The target was an RNase III domain-containing protein from Penicillium.

Target sequence: MEELQDRLGYHFNSTPLLEEALHPAGTRPLQGNKRLALVGDSVLSTSLLDEWYDTEDGDHILRKNACNKHLSCKGEACELDDFITGQPAQKGEITNGTRATTVEAILGAVWIDSGKNIHAVDRVKANLGIDR

Starting minibinder sequence: SKEEIQEEIDEIDDIFDMIYLDIFKLLLMILVSLELIKQRSKKLKKKAEKLIKPVQKIVKILFKIEETFMKVIKKLRKKNQ

Modelled complex:
């Protein structure tokens, strides 16, 4: 947990939020970490569009950096699979969708834990390489 | 038939999930945008603050609607067994 927070560049005040973000259990849209993922998707989308307002490339940046494949790739590079919990009987591979959802849930957890500090989210986004 | 009813229950569940998630994400992006306006614009800060609570209330209502919908779907599936 501390190693993961060091890689993210953010140390949680409420570690249960990070634990929730790392738990992708459930099939319903708002079960497991999916509520946090929806918050994180919304924050990421808004942050990327905010950058677009300052540049002409915003639509391209949003499509590239918010897609499930790209987010899963960044989560894999950060070695998130070792920290992802849930599916206790399942030892199969973590899917791109699950990894992408976990990345989004972490960003949502950072947004909430930081008291809606967009700079904290932007720092984690940068450490994950999402803005590139 | 039980199979036909089950398929209709699953279809309604899928349609609800699709629509619900789109609306929910739109409202959350509105909240994030209002929060950023509040933090960045001294001129618009108070107007953004006035809008945040009503939108948060709508989001909370959507949570309750989803919870109610799930209870109904669960009951329909049990009744069809």
């Amino acid at each position: 947990m501390e190693e993961l927070q060091d890689r993210l560049g953010y140390h949680f005040n409420s570690t249960p939020l990070l634990e929730e973000a790392l738990h992708p259990a459930g099939t319903r849209p708002l079960q497991g970490n999916k509520r946090l993922a929806l918050v994180g998707d919304s924050v990421l989308s808004t942050s990327l569009l905010d950058e677009w307002y300052d540049t002409e490339d915003g639509d391209h940046i949003l499509r590239k950096n918010a897609c499930n494949k790209h987010l899963s790739c960044k989560g894999e590079a950060c070695e998130l699979d070792d920290f992802i919990t849930g599916q206790p009987a399942q030892k199969g591979e973590i899917t791109n969708g699950t990894r992408a959802t976990t990345v989004e849930a972490i960003l949502g957890a950072v947004w909430i834990d930081s008291g809606k500090n967009i700079h904290a989210v932007d720092r984690v986004k940068a450490n994950l390489g999402i803005d590139r | 038939s039980k199979e036909e009813i089950q398929e209709e229950i699953d279809e309604i569940d899928d349609i609800f999930d699709m629509i619900y998630l789109d609306i929910f994400k739109l409202l959350l992006m509105i909240l994030v945008s209002l929060e950023l306006i509040k933090q960045r614009s001294k001129k618009l800060k108070k107007k953004a603050e006035k809008l945040i609570k009503p939108v948060q209330k709508i989001v909370k209502i959507l949570f309750k609607i989803e919870e109610t919908f799930m209870k109904v779907i669960k009951k329909l599936r049990k009744k069809n067994q």

All structures and effects on binding were predicted computationally rather than measured.

V32->R with F63->W likely gave a poorer binder than the baseline, the best design so far (initially the starting sequence). Binder V32, on helix 1, had rested against target V43, T46 and W111, and F63, on helix 2, against target L30 and R35. The variant could not be placed reliably. A charged arginine may suit the largely nonpolar site at 32 badly, but neither mutation was tested alone.

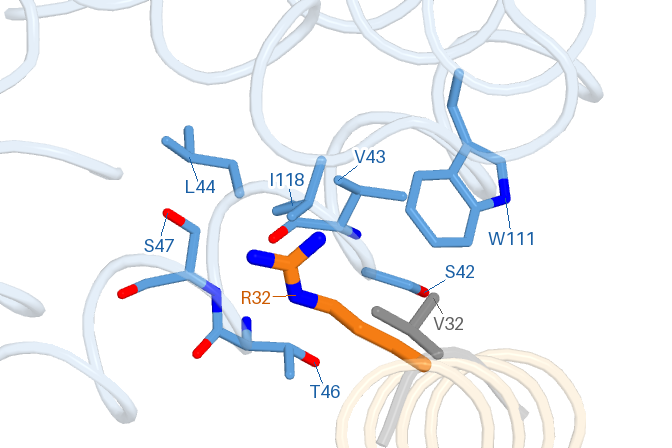
V32->R near target V43, T46 and W111, with the variant laid onto the earlier pose (old side chain gray, new orange, target residues blue). Each close-up shows one of several predicted models, with close polar atoms joined by dashes; some don't hold up in repeat predictions, and the text doesn't count them.

Computationally, the binder carrying L21->V bound comparably to the baseline, which was retained. The shorter valine on helix 1 kept leucine's contacts with target P29 and L38, suggesting some latitude in size, although binder E66 lost touch with target L30.

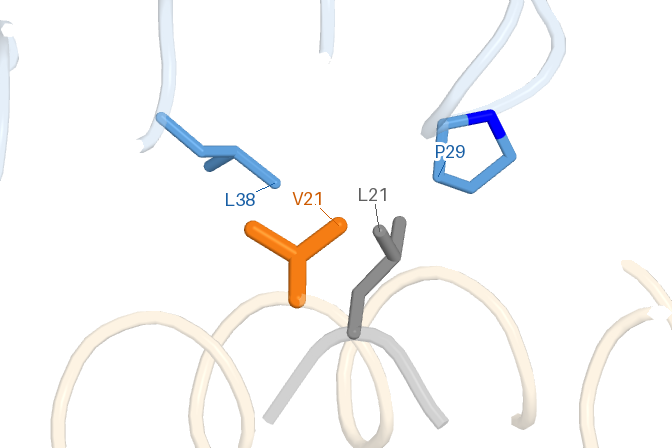
L21->V beside target P29 and L38.

With E35->Y in place, the modelled binder appeared to underperform the baseline. The helix 1 glutamate had lain against target W111 and K116, whereas the variant had no dependable pose. A flexible acid may suit the neighboring lysine better than a bulky, neutral ring.

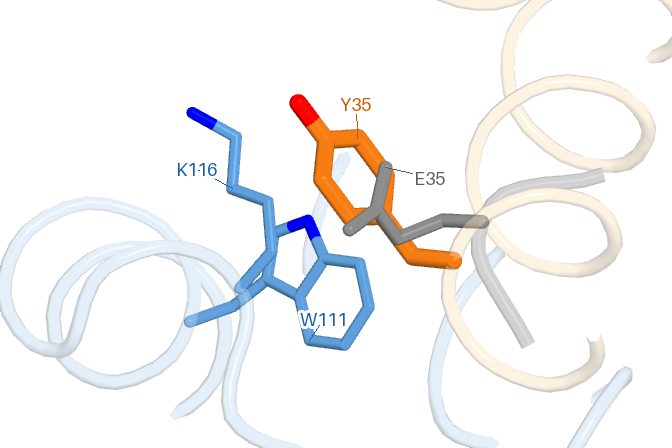
E35->Y beside target W111 and K116.

The pair K25->H and L36->S weakened predicted affinity. On helix 1, K25 had touched target L38 and formed a salt bridge with D41, while L36 met target I118. The variant's placement was uncertain. Histidine is short and mostly neutral and serine offers little nonpolar surface, so either could have been responsible.

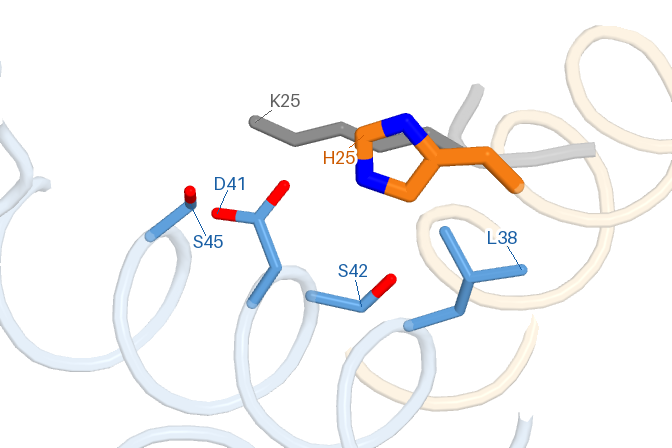
K25->H near target L38, D41, S42 and S45.

Relative to the baseline, L21->A with V32->L made a poorer predicted binder, with no reliable pose. Alanine may have been too small to reach target P29 and L38, or leucine, which branches farther from the backbone than valine, may have fitted badly against target V43, T46 and W111.

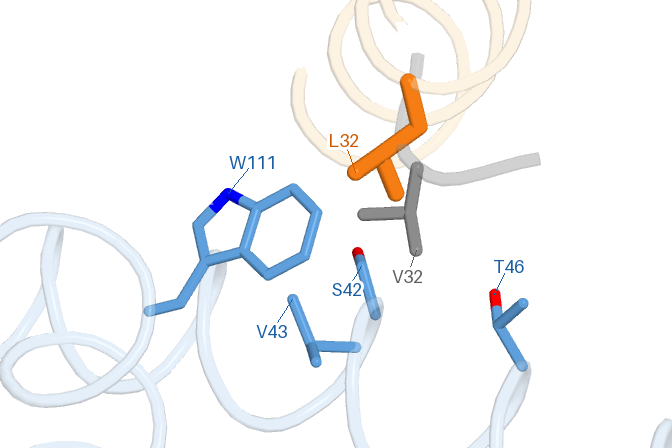
V32->L among target S42, V43, T46 and W111.

The computed affinity conferred by D17->G with K25->Y trailed that of the baseline. Binder D17, on helix 1, had paired with target R28 and touched P29, and K25 had paired with target D41. The variant's position was unresolved. Both charges were removed, and glycine also tends to destabilize helices.

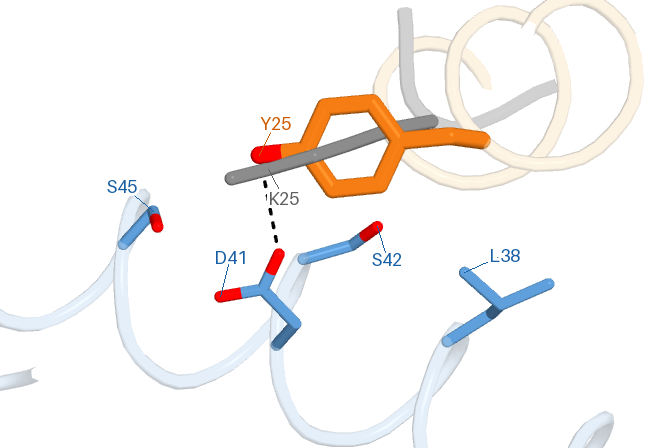
K25->Y near target L38, D41, S42 and S45.

E35->A with L36->M likely produced a poorer binder than the baseline, and its pose was uncertain. Alanine lacked the reach and charge that glutamate had offered target W111 and K116, while methionine changed the shape presented to target I118. The result was consistent with a preference for E35 but did not isolate it.

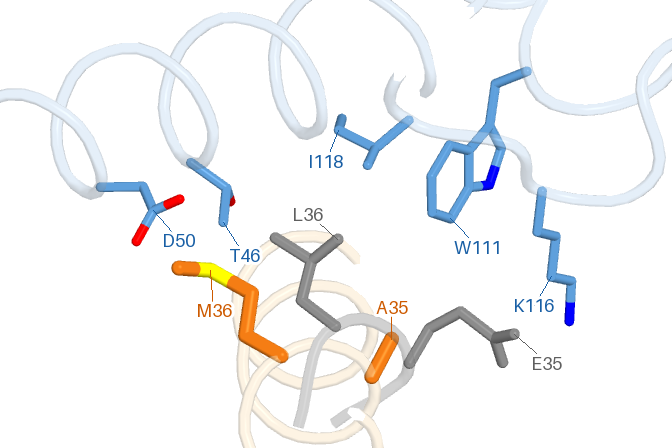
L36->M and E35->A near target W111, K116 and I118, with the variant laid onto the earlier pose.

In the calculations, the binder carrying M70->W compared favorably with the baseline and replaced it. Both side chains lay against target R28 from helix 2, but tryptophan's broad ring plausibly offered arginine a better surface. Binder R77 also no longer sat close to R28, which may have eased repulsion between their positive charges.

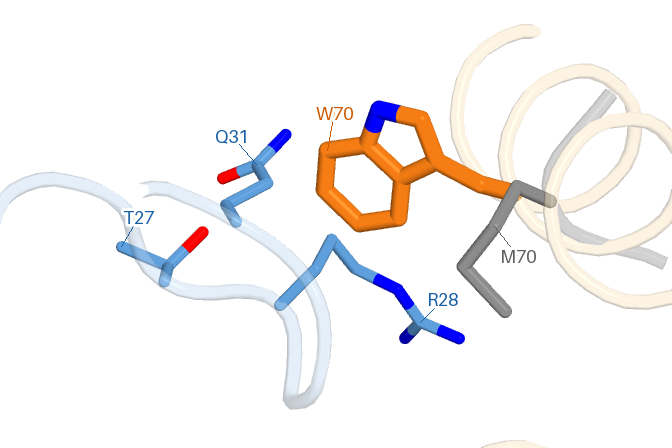
M70->W near target T27, R28 and Q31.

With Y20->F and E66->W in place, the binder was predicted to outbind the baseline, and both were carried forward. On helix 1, Y20 had touched target L30, but F20 made no persistent contact. On helix 2, E66 had paired with target R28 and touched L30, whereas W66 covered P29 and L30. Binder W70 also reached P29. Added nonpolar contact on this target loop may have outweighed the loss of the R28 salt bridges from binder D13, D17 and E66, and of D17's contact with P29.

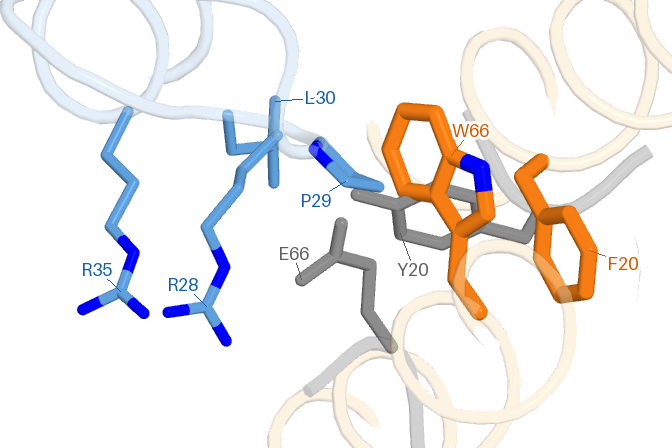
E66->W and Y20->F near target R28, P29, L30 and R35.

F24->A with V32->I improved predicted affinity and gave the next baseline. Binder F24, on helix 1, had met target L30 and L38; alanine only grazed L38, which binder F63 now reached. I32 kept valine's contacts with target V43, T46 and W111 and added S42. Isoleucine may have filled this site better while preserving valine's branching next to the backbone, although the two mutations were not separated.

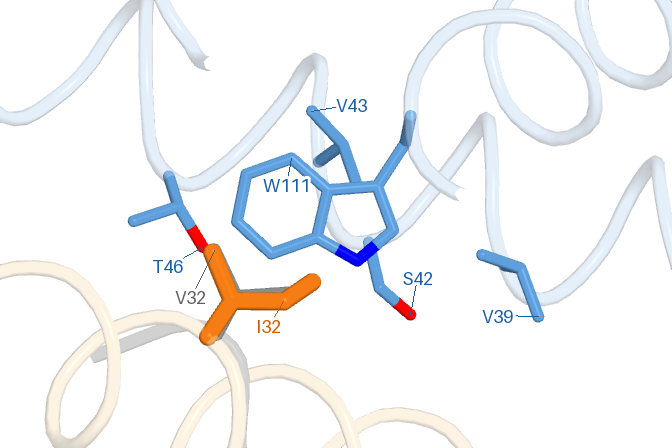
V32->I among target V39, S42, V43, T46 and W111.

Compared with the baseline, L36->K with F63->L made a poorer predicted binder, which adopted a different pose. Position 36 moved from target I118 to L62, and position 63 from target L30, R35 and L38 to D50 and Y53. Adding a charge beside I118 or removing the aromatic ring could have disfavored the original arrangement.

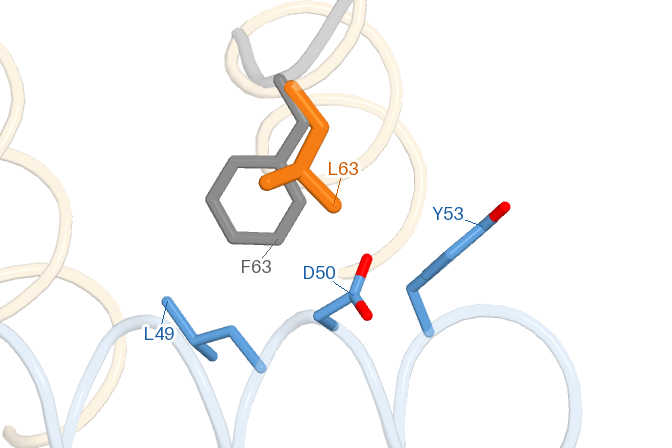
F63->L near target L49, D50 and Y53, with the old binder laid onto the new pose.

The predicted affinity conferred by I32->F with W70->M fell far below that of the baseline, and no trustworthy pose emerged. Phenylalanine may have been too large for the space between target S42, V43, T46 and W111. The return to methionine also removed the ring that had covered target R28 and P29, reversing an earlier gain.

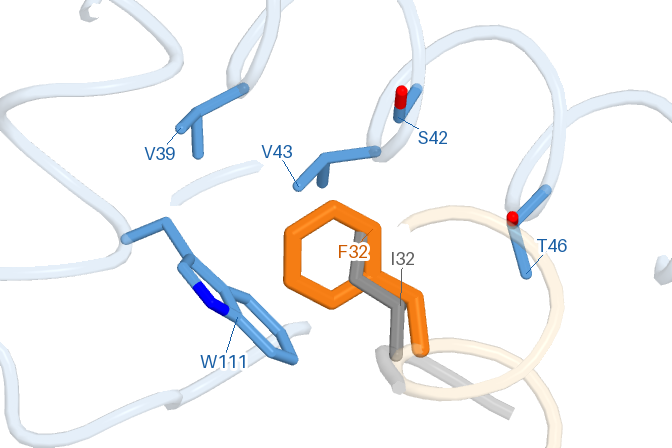
I32->F among target V39, S42, V43, T46 and W111.

K25->S likely made a poorer binder than the baseline. Lysine had formed a salt bridge with target D41 and a hydrogen bond with S45, whereas serine merely brushed L38 and S42. This single mutation supported the need for a long, positive side chain, in keeping with the histidine and tyrosine variants.

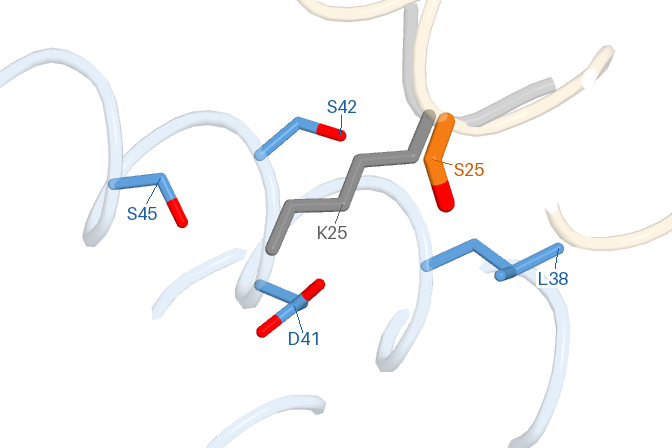
K25->S near target L38, D41, S42 and S45.

Computationally, the binder carrying F63->Y and W66->E bound favorably compared with the baseline, and both were kept. Y63 retained target L30 and R35 but gave up L38. E66 kept P29, left L30 and regained its salt bridge with target R28. Binder D13 and D17 also paired with R28 again and D17 touched P29, while binder E67 lost its bridge to R28 and W70 its contact with P29. The restored pairing may have helped, but position 66 had now changed in both directions within favorable pairs, so its own contribution remained unclear.

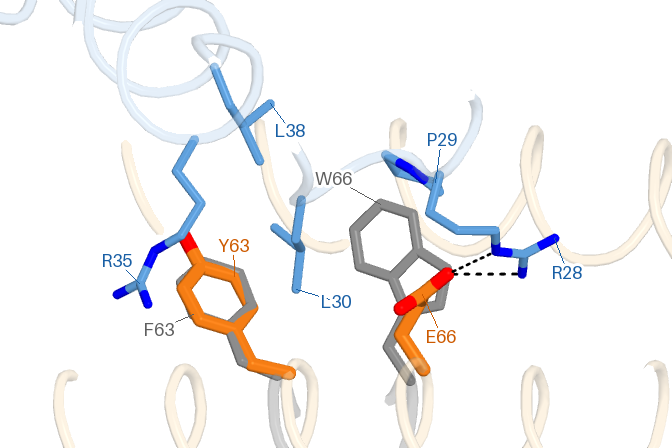
F63->Y and W66->E near target R28, P29, L30, R35 and L38.

With L28->T and Q39->W in place, the modelled binder fell far short of the baseline. On helix 1, L28 had contacted target L38 and V39, whereas threonine met V39 and S42. W39 kept glutamine's hydrogen bond to the target K116 backbone and added contact with N117. Binder K25 reached target L38 and E35 paired with K116, but F20 lost target P29 and L30, and M29 lost S45. Weaker nonpolar packing was a plausible cause, though neither mutation was isolated.

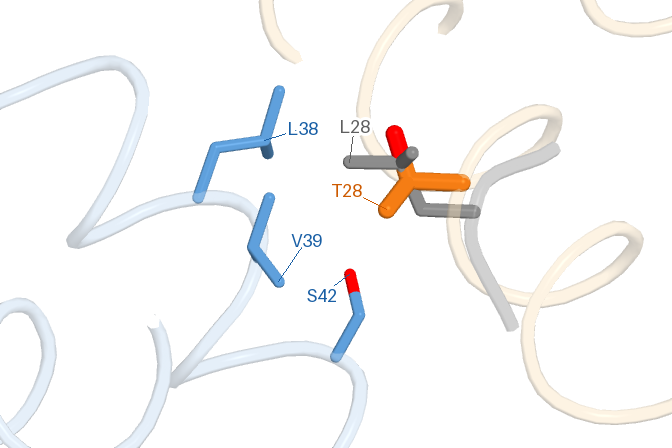
L28->T near target L38, V39 and S42.

D17->E improved predicted affinity over the baseline and was retained. Glutamate kept the contact with target P29 but lost the salt bridge with R28, so the contacts did not explain the gain. Its greater helix propensity may have contributed.

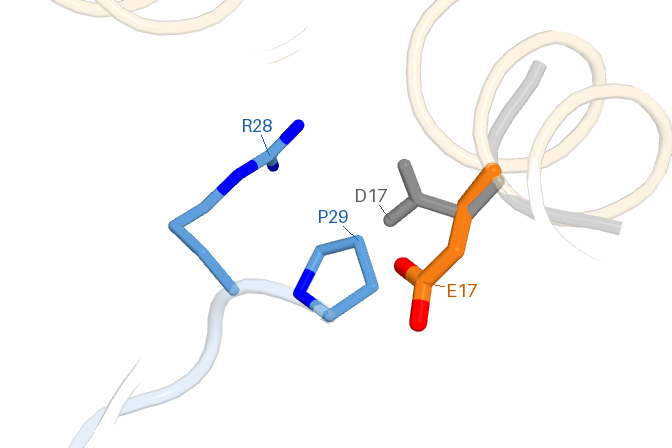
D17->E beside target R28 and P29.

This last variant was the best overall and was predicted, with a confidently modelled interface, to bind far better than the starting design. It carried D17->E, Y20->F, F24->A, V32->I, F63->Y and M70->W.

Final sequence: SKEEIQEEIDEIDDIFEMIFLDIAKLLLMILISLELIKQRSKKLKKKAEKLIKPVQKIVKILYKIEETFWKVIKKLRKKNQ

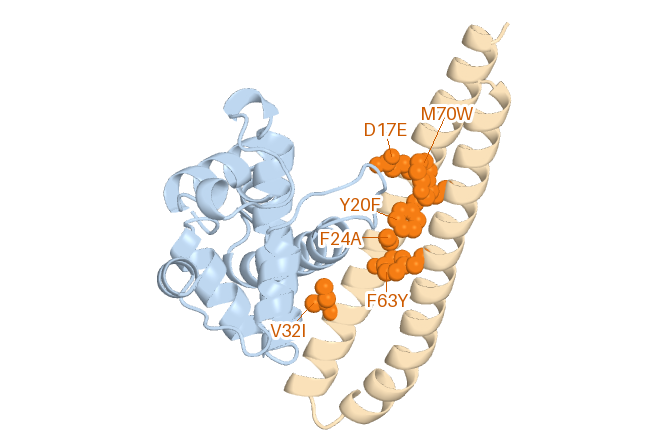
The final complex, with the target pale blue, the binder pale orange and side chains differing from the start shown as orange spheres.

For this target, the predictions favored a largely nonpolar face on binder helix 1: L28 against target L38 and V39, M29 against S42 and S45, L36 against I118, and a compact, branched I32 against S42, V43, T46 and W111. Single mutations supported a long, positive K25 for target D41 and S45, and E35 beside target W111 and K116. Binder Q39 and R40 added polar links to the target K116 backbone and D50, though their value was not isolated.

At the target's R28 to L30 loop, the predictions favored binder W70 against R28 and E17 against P29. They were accompanied by acidic D13 and E66 paired with target R28, aromatic F20 and Y63 against L30, and E67 paired with R35. Binder position 21 tolerated valine, and position 24 accepted alanine alongside I32.

The clearest changes to avoid were serine at binder position 25 and tyrosine at 35. Evidence from paired mutations also argued against arginine, leucine or phenylalanine at 32, polar or charged residues at 36, leucine at 63, and threonine at 28 combined with tryptophan at 39.